The binder covers a patch on a PTS EIIB type-2 domain-containing protein from the Terrabacteria group, where a strand, a loop and a helix present a mix of hydrophobic and polar groups. The binder is a nanobody, and residues are numbered sequentially along each chain rather than by an antibody scheme.

Target sequence: MSQTILVACGTGVATSTHVATALTARLKERGLAVQTKQCRVQDITANLAGVSLVVSTAAAPDSLPVPVLSGVPLLTGIGADDLVDSAESILREKS

Starting nanobody: EVQLVESGGGVVQPGGSLRLSCVASRISSSLYAMAWYRQTPGNQRDWLATIAKSGSAVYADSVKGRFTVSRDNAKNTVYLQMNSLRPEDTALYYCRDQIYNYWGQGTLVTVSS

Computed backbone of the complex, before any changes:
């Protein structure tokens, strides 16, 4: 049973694809198989069905019913392991 | 609902030193990557340094060699050691949770000649 991460960006598709690909690969190294969906930040609330976690590189709406993490560490490389650790913790708690 | 509180700001002479602290409370899990920023009136917040949970750190060129970020994970506290302070370091200093995007309220540092 795999969980879904919604990856949201405020800009182009390449940025959200990079984050989704990197996150999936790093979680797989941790023994977690996940699916990803991608959307623009303004579309997050319309795309939450079945979503366990939102990872956004831009400001996301406050008070979402699922956890929200910054995707920026996967773009810059600073704190990338910390992001993946936090995502892993959230996903294992929900499974 | 992490709460971040900065402290340690004050008035210091040029060439002096200060140590800032950022204490995180209401943590339900580990404290992850943390960053320091500063802001002068009328300007955007400037990134200074980021420290990962592992202790690995990276610095902006403007402070490299003068500022050192460190952390005590048992106390959920991040520190900024500021040495060789200059009048241009006068600013409101913020810590930021880099993973969850929470900000503290800031602590004021004034470097006066």
């Amino acid at each position: 049973m795999s969980q879904t991460i919604l990856v949201a960006c405020g800009t182009g598709v390449a940025t959200s694809t990079h984050v989704a690909t990197a996150l999936t690969a790093r979680l797989k190294e941790r023994g977690l198989a996940v699916q990803t969906k991608q959307c623009r930040v303004q579309d997050i609330t319309a795309n939450l069905a079945g979503v366990s976690l939102v990872v956004s590189t831009a400001a996301a709406p406050d008070s979402l019913p699922v956890p929200v993490l910054s995707g920026v560490p996967l773009l810059t490389g600073i704190g990338a392991d910390d992001l993946v650790d936090s995502a892993e913790s959230i996903l294992r708690e929900k499974s | 609902e992490v709460q971040l509180v900065e402290s340690g700001g004050g008035v210091v002479q040029p060439g002096g030193s200060l140590r800032l602290s950022c204490v995180a409370s209401r943590i339900s899990s580990s404290l992850y990557a943390m960053a320091w920023y500063r802001q002068t009136p009328g300007n955007q917040r400037d990134w200074l340094a980021t420290i990962a949970k592992s202790g690995s750190a990276v610095y902006a060129d403007s402070v490299k060699g003068r500022f050192t970020v460190s952390r005590d994970n048992a106390k959920n506290t991040v520190y900024l050691q500021m040495n060789s302070l200059r009048p241009e370091d006068t600013a409101l200093y913020y810590c930021r949770d880099q993973i969850y995007n929470y900000w503290g309220q800031g602590t004021l540092v004034t470097v006066s000649s």

At the start, the binder's CDR1 residues Tyr32 and Ala33 lie against the target helix around Asp82. In CDR2, Thr50 and Val58 meet the target's loop residue Ile78, and the backbone of Lys53 hydrogen-bonds to Asp82. In CDR3, Ile99 pairs backbone to backbone with the target's Ser70, while Tyr100 reaches both strand and helix.

All structures and effects here are computed, not measured, and come from comparing predicted interfaces. Each variant is made from, and judged against, the best design so far, called the working design.

## Variant 1

Q: What does Tyr100Trp do in CDR3?

A: Predicted affinity decreases. The tyrosine rests on the target's Leu69 and hydrogen-bonds to Ser86. Tryptophan is larger and lacks the hydroxyl, but the variant cannot be placed reliably, so the cause is uncertain. The starting nanobody remains the working design.

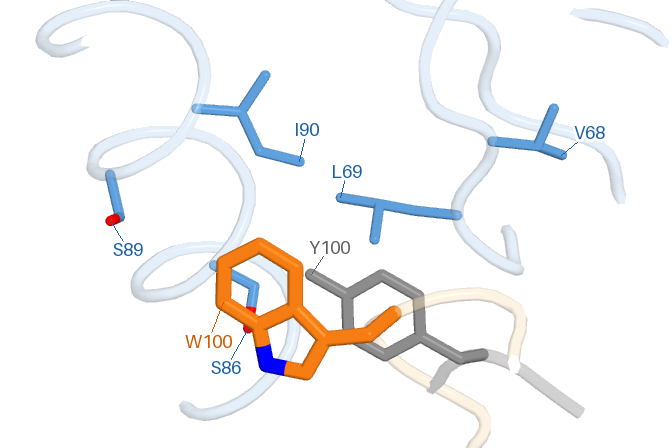
Tyr100Trp near the target's Leu69, Ser86 and Ile90, with the old side chain gray, the new one orange and target residues blue. These views use one predicted model apiece and draw its polar contacts as dashes; the text counts only contacts that most of the models share.

## Variant 2

Q: What happens with one mutation in each CDR: Tyr32Thr, Lys53Ser and Asn101Met?

A: Predicted affinity increases greatly, and this becomes the working design. Asn101 only grazed the target's Ser70, whereas the longer, nonpolar Met101 lies along Val68, Leu69 and Ser70. Ser53 keeps the backbone hydrogen bond to the target's Asp82 and adds one through its hydroxyl. Thr32 gives up most of the tyrosine's contact with the helix.

Elsewhere, the binder's Ala52 and Ile99 gain contact with the target's Ile78 and Pro73, respectively, and Ala33 loses its backbone bond to Asp82. This variant alone cannot divide the credit among its mutations.

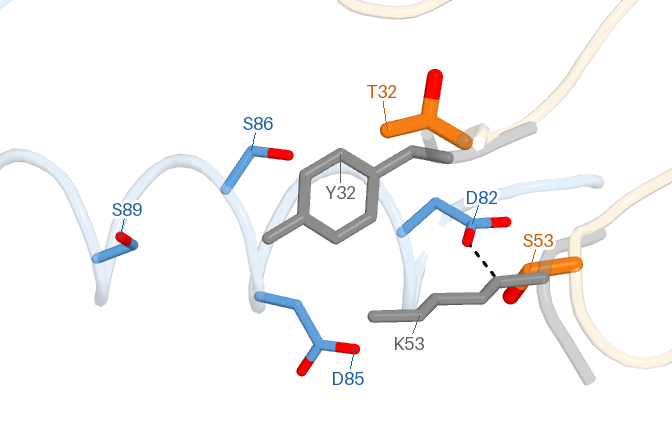
Tyr32Thr and Lys53Ser beside the target's Asp82, Asp85 and Ser86.

## Variant 3

Q: How does CDR2 respond to Ala52Val?

A: There is a large decrease in predicted affinity. Ala52 sits against the target's Ile78, and with valine no dependable complex emerges. The branched side chain may be hard to accommodate in this design, which keeps its alanine.

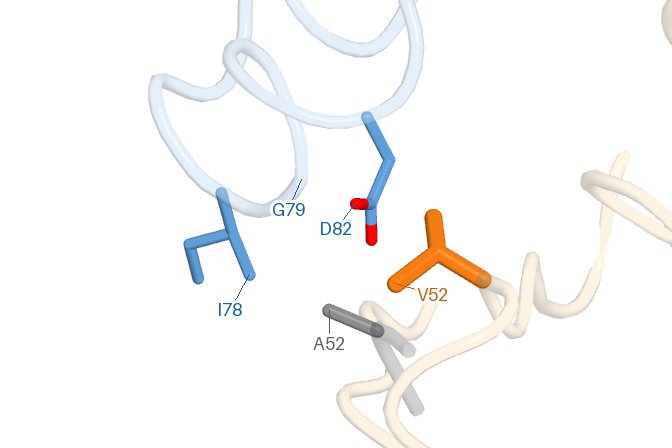
Ala52Val with the target's Ile78, Gly79 and Asp82.

## Variant 4

Q: What follows from pairing Tyr100His with Met101Gly?

A: Predicted affinity decreases sharply. Tyr100 had covered the target's Leu69 and Ser86, and Met101 the strand. The new contacts are uncertain, but a smaller, more polar ring and a missing side chain plausibly leave too little hydrophobic surface to bury.

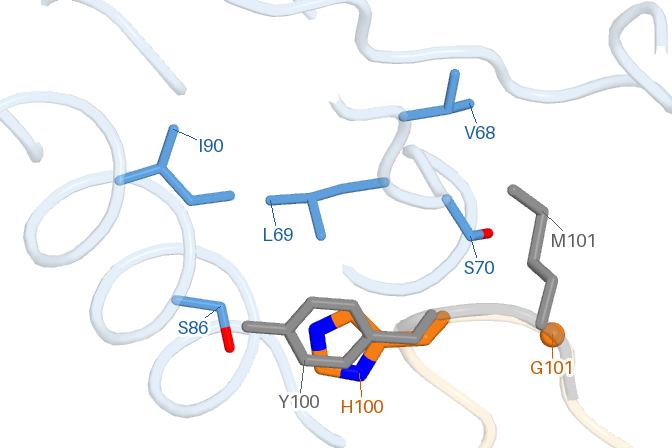
Tyr100His and Met101Gly by the target's Val68, Leu69, Ser70 and Ser86.

## Variant 5

Q: How does Met101Asp fare on its own?

A: It decreases predicted affinity by a wide margin and leaves the binding arrangement unresolved. A short, charged side chain probably cannot replace methionine against the target's Val68 and Leu69, where it would shed water with little in return.

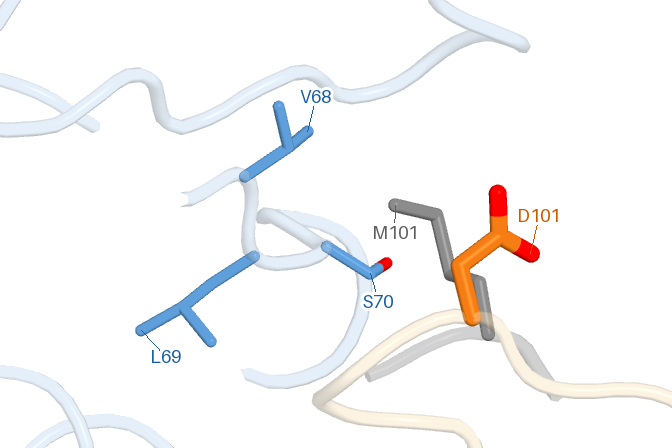
Met101Asp alongside the target's Val68, Leu69 and Ser70.

## Variant 6

Q: What is the effect of Ser53Phe in CDR2?

A: Predicted affinity decreases steeply. Serine holds the target's Asp82 through both backbone and hydroxyl. Phenylalanine has no hydroxyl and may crowd the carboxylate, though its placement is too uncertain to confirm that.

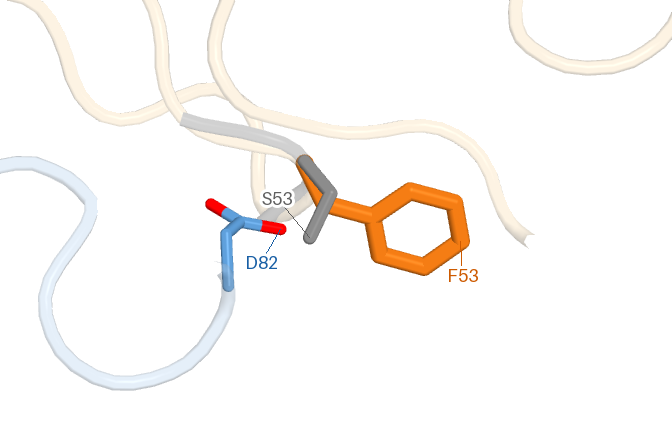
Ser53Phe near the target's Asp82, with the variant laid onto the earlier design's pose.

## Variant 7

Q: What if Met101Asn restores the starting residue?

A: A large decrease in predicted affinity follows, and the nanobody no longer settles clearly on the target. Since Thr32 and Ser53 stay, this isolates Met101 as important to the working design, probably through its nonpolar contact with the target's strand.

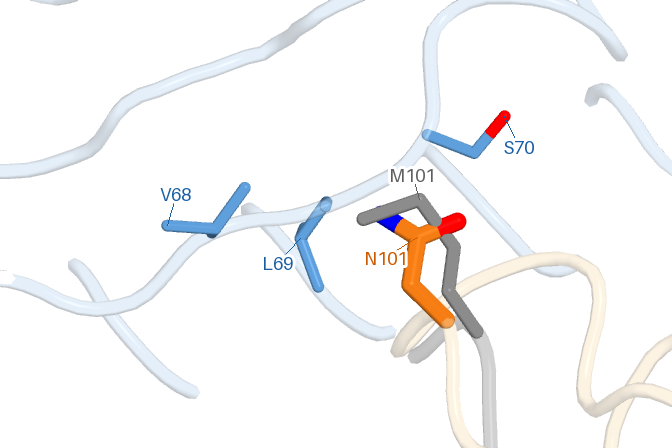
Met101Asn with the target's Val68, Leu69 and Ser70.

## Variant 8

Q: What do Gln98Glu and Tyr100Trp do together in CDR3?

A: Predicted affinity increases, and both join the working design. Trp100 keeps the tyrosine's contacts with the target's Leu69 and Ser86, extends to Ile90 and hydrogen-bonds to Ser86. Glu98, like the glutamine, only brushes the target's Ser70 and Pro73.

The broad indole ring seems suited to bridging strand and helix. Yet Tyr100Trp decreased predicted affinity in variant 1, so any benefit appears to depend on Glu98, the mutations of variant 2, or both.

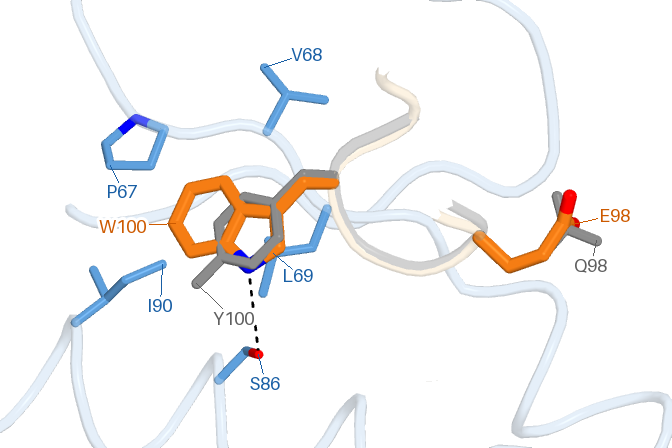
Tyr100Trp and Gln98Glu, shown with the target's Leu69, Ser86 and Ile90.

## Variant 9

Q: How does the combination of Thr50Phe, Ile99Glu and Met101Trp turn out?

A: Predicted affinity decreases greatly, with no trustworthy structure to inspect. Ile99 had nestled among the target's Leu69, Pro73, Asp82 and Leu83, so glutamate would bring a charge into a largely nonpolar site beside another acid. The new rings might also crowd the target's Ile78 and strand. Any of these could be responsible.

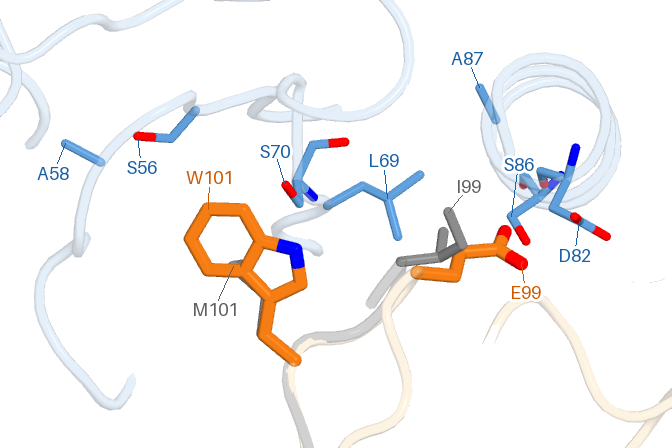
Met101Trp and Ile99Glu overlaid on the earlier design's pose, near the target's Leu69, Ser70 and Asp82.

## Variant 10

Q: What comes of Thr32Ile, Ala52Ile and Met101Asp?

A: Together they decrease predicted affinity strongly, and the new interface is undefined. Losing methionine from the target's strand may be enough, as in variant 5. The effects of the isoleucines, one at the fringe of the helix and one by the target's Ile78, cannot be separated out.

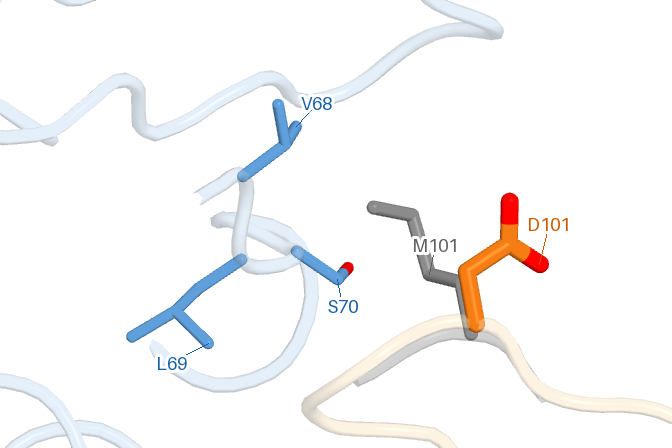
Met101Asp superimposed on the earlier design's pose, beside the target's Val68, Leu69 and Ser70.

## Variant 11

Q: Where do Ser53Phe, Ser56Arg and Ile99Leu take the design?

A: Predicted affinity decreases markedly, leaving the complex in doubt. Ser53Phe again removes the hydroxyl that bonds to the target's Asp82. Ser56 had only skimmed the target's Ile78, while Ile99 was closely engaged, but neither mutation is tested alone.

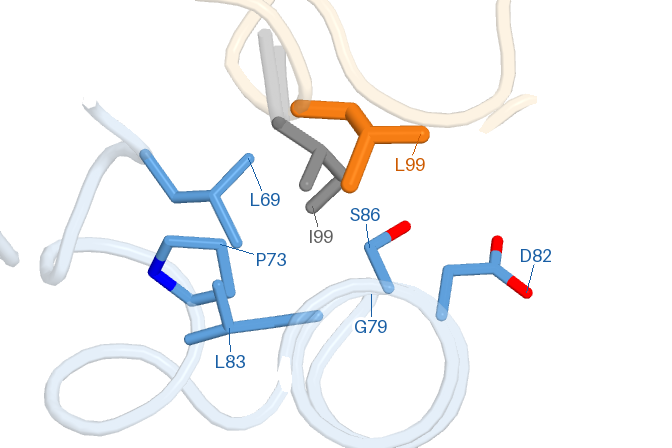
Ile99Leu among the target's Leu69, Pro73, Asp82 and Leu83.

## Variant 12

Q: What about Ala52Leu with Met101Asp?

A: The result is a steep decrease in predicted affinity. The pair adds bulk by the target's Ile78 and puts a charge against its strand, and no reliable arrangement is found. Because aspartate is so costly alone, this says little about leucine.

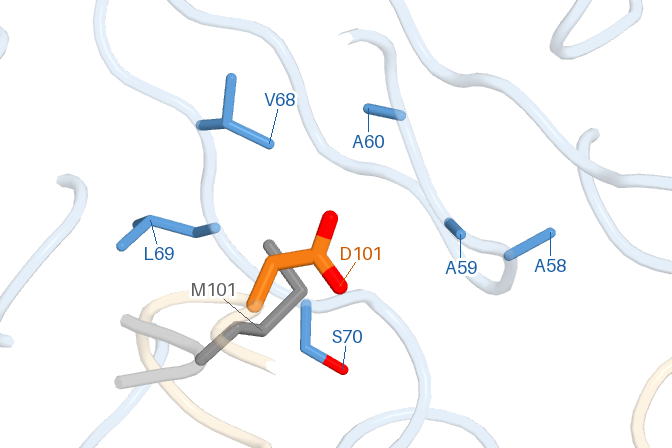
Met101Asp near the target's Ala58 to Ala60 and Val68 to Ser70.

## Variant 13

Q: How do Ala33Leu, Ser53Ile and Ser56Asn affect the design?

A: Predicted affinity decreases heavily. Ala33 and Ser53 are small residues that both meet the target's Asp82, while Ser56 is peripheral. The variant's contacts are unclear, but surrounding a carboxylate with larger hydrophobic groups while removing its hydroxyl partner is a likely liability.

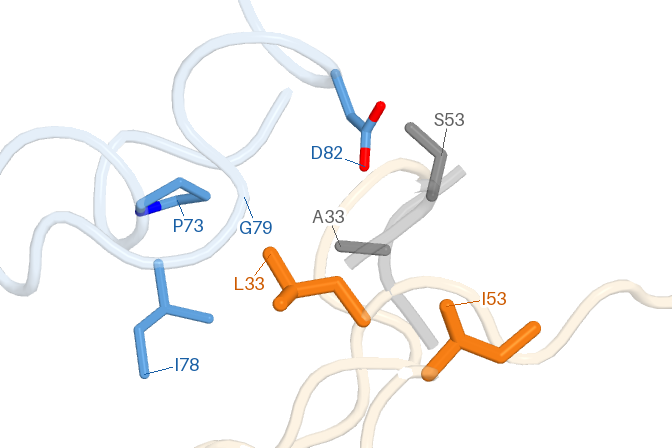
Ala33Leu and Ser53Ile with the target's Pro73, Ile78, Gly79 and Asp82.

## Variant 14

Q: What happens when Thr32Tyr, Trp100Tyr and Met101Asn bring back starting residues?

A: Predicted affinity decreases greatly, and the nanobody's position becomes uncertain. It gives up both the tryptophan that reached the target's Ile90 and the methionine on the strand. The retained Ser53 and Glu98 evidently cannot compensate, consistent with variant 7.

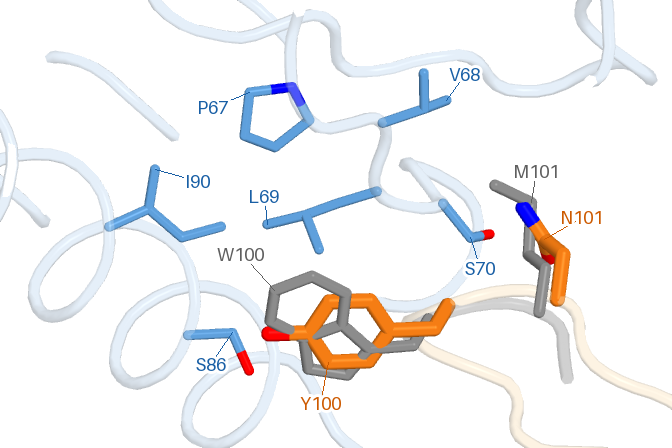
Trp100Tyr and Met101Asn by the target's Val68, Leu69, Ser86 and Ile90.

## Variant 15

Q: What do the polar mutations Ala33Asn and Ser53Thr bring?

A: They bring a large decrease in predicted affinity. Asn33 still touches the target's Asp82 and adds a hydrogen bond to the backbone of Ile78. Thr53 keeps serine's bonds to Asp82 and also presses against it, while the binder's Ala52 loses contact with Ile78. These contacts do not explain so large a drop, and an added hydrogen bond is no guarantee of a gain.

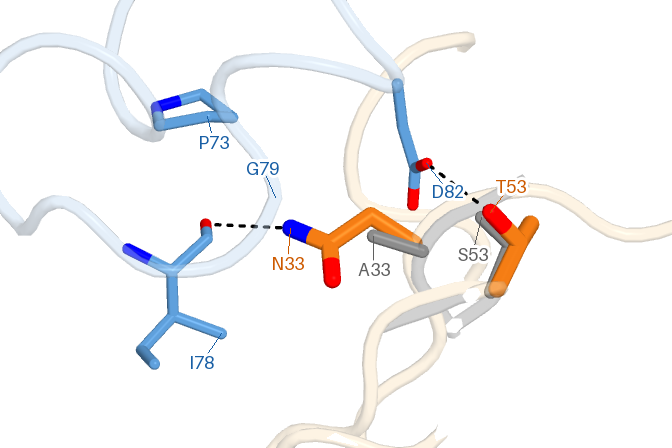
Ala33Asn and Ser53Thr near the target's Ile78, Gly79 and Asp82.

## Variant 16

Q: What does Ala52Val do in the present working design?

A: Predicted affinity increases, and valine is carried forward. Where alanine leaned on the target's Ile78, valine lightly touches Ile78, Gly79 and Asp82. The binder's Ala33 regains its backbone bond to Asp82, and Trp100 trades packing against the target's Ser86 for Pro67.

The gain may therefore come from a small shift of the whole interface. The same mutation was costly in variant 3, and only Glu98 and Trp100 distinguish the two backgrounds.

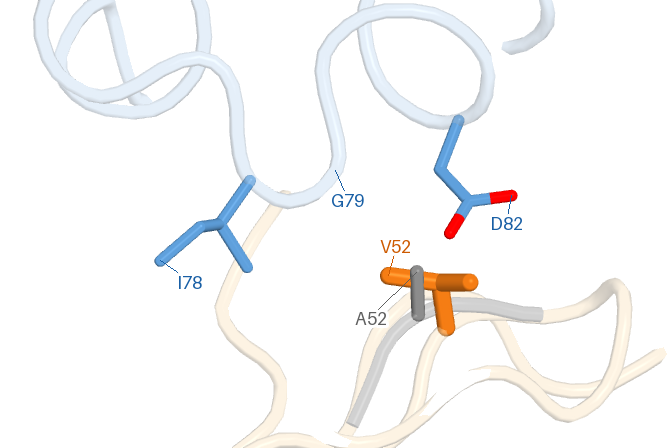
Ala52Val beside the target's Ile78, Gly79 and Asp82.

## Variant 17

Q: How does CDR2 take Thr50Pro and Ser53Asn?

A: Predicted affinity decreases sharply. Thr50 had contacted the target's Ile78, and Ser53 its Asp82. Proline may distort the backbone, and asparagine may not match serine's bonding geometry, but the structure is too doubtful to tell.

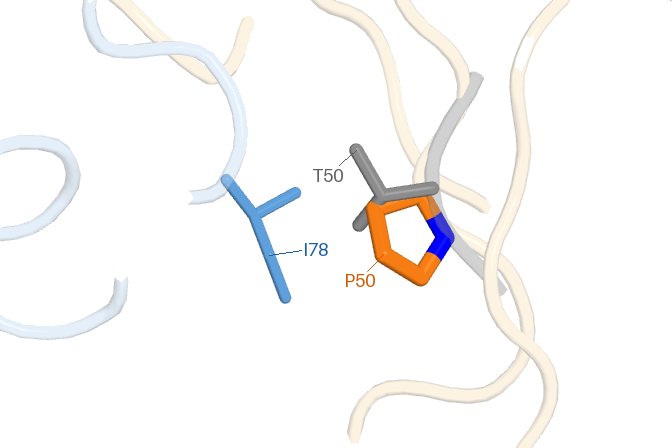
Thr50Pro placed on the earlier design's pose, next to the target's Ile78.

## Variant 18

Q: What results from Val58Leu and Ile99Leu?

A: Predicted affinity shows a large decrease, and no convincing complex forms. Val58 had met the target's Ile78, and Ile99 its Ser70, Asp82 and Leu83. Both replacements are still hydrophobic, which suggests that shape matters at one or both positions.

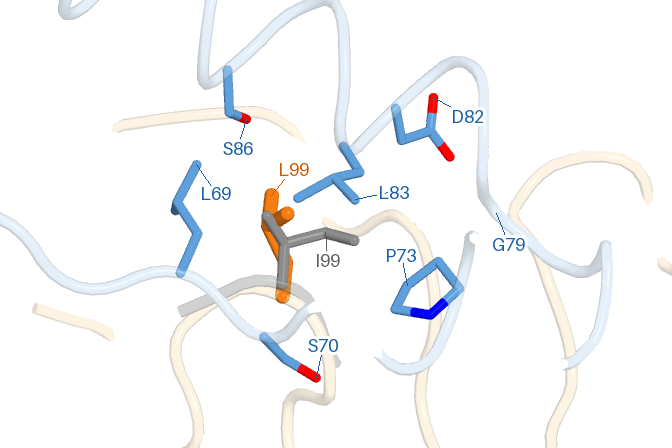
Ile99Leu with the target's Ser70, Pro73, Asp82 and Leu83.

## The resulting design

The best design overall is variant 16, carrying Tyr32Thr, Ala52Val, Lys53Ser, Gln98Glu, Tyr100Trp and Asn101Met. Its predicted affinity is far above that of the start, and its interface is modelled with confidence.

Final sequence: EVQLVESGGGVVQPGGSLRLSCVASRISSSLTAMAWYRQTPGNQRDWLATIVSSGSAVYADSVKGRFTVSRDNAKNTVYLQMNSLRPEDTALYYCRDEIWMYWGQGTLVTVSS

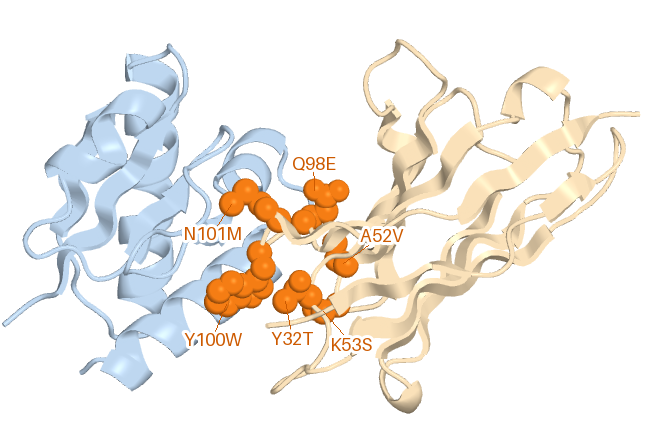
The whole final complex, with the target pale blue, the binder pale orange and side chains that differ from the start as orange spheres.

The predictions favor a hydrophobic CDR3. Met101 has the clearest support, lying along the target's Val68 to Ser70. Ile99 pairs with the backbone of the target's Ser70 and fits against Asp82 and Leu83, while Trp100 spans Pro67, Leu69 and Ile90.

Around the target's Asp82, they favor small residues: Ala33 and Ser53 offer backbone hydrogen bonds, and serine adds its hydroxyl. The binder's modestly sized Thr50 and Val58 cover the target's Ile78. Val52 and Trp100 are favored only in some backgrounds, so such mutations deserve retesting as a design changes.

The predictions argue against short polar or acidic residues at binder position 101 and a bulky hydrophobic one at 53. Less certainly, because these were tried only in combinations, they also argue against enlarging Ala33 or replacing Thr50, Val58 or Ile99.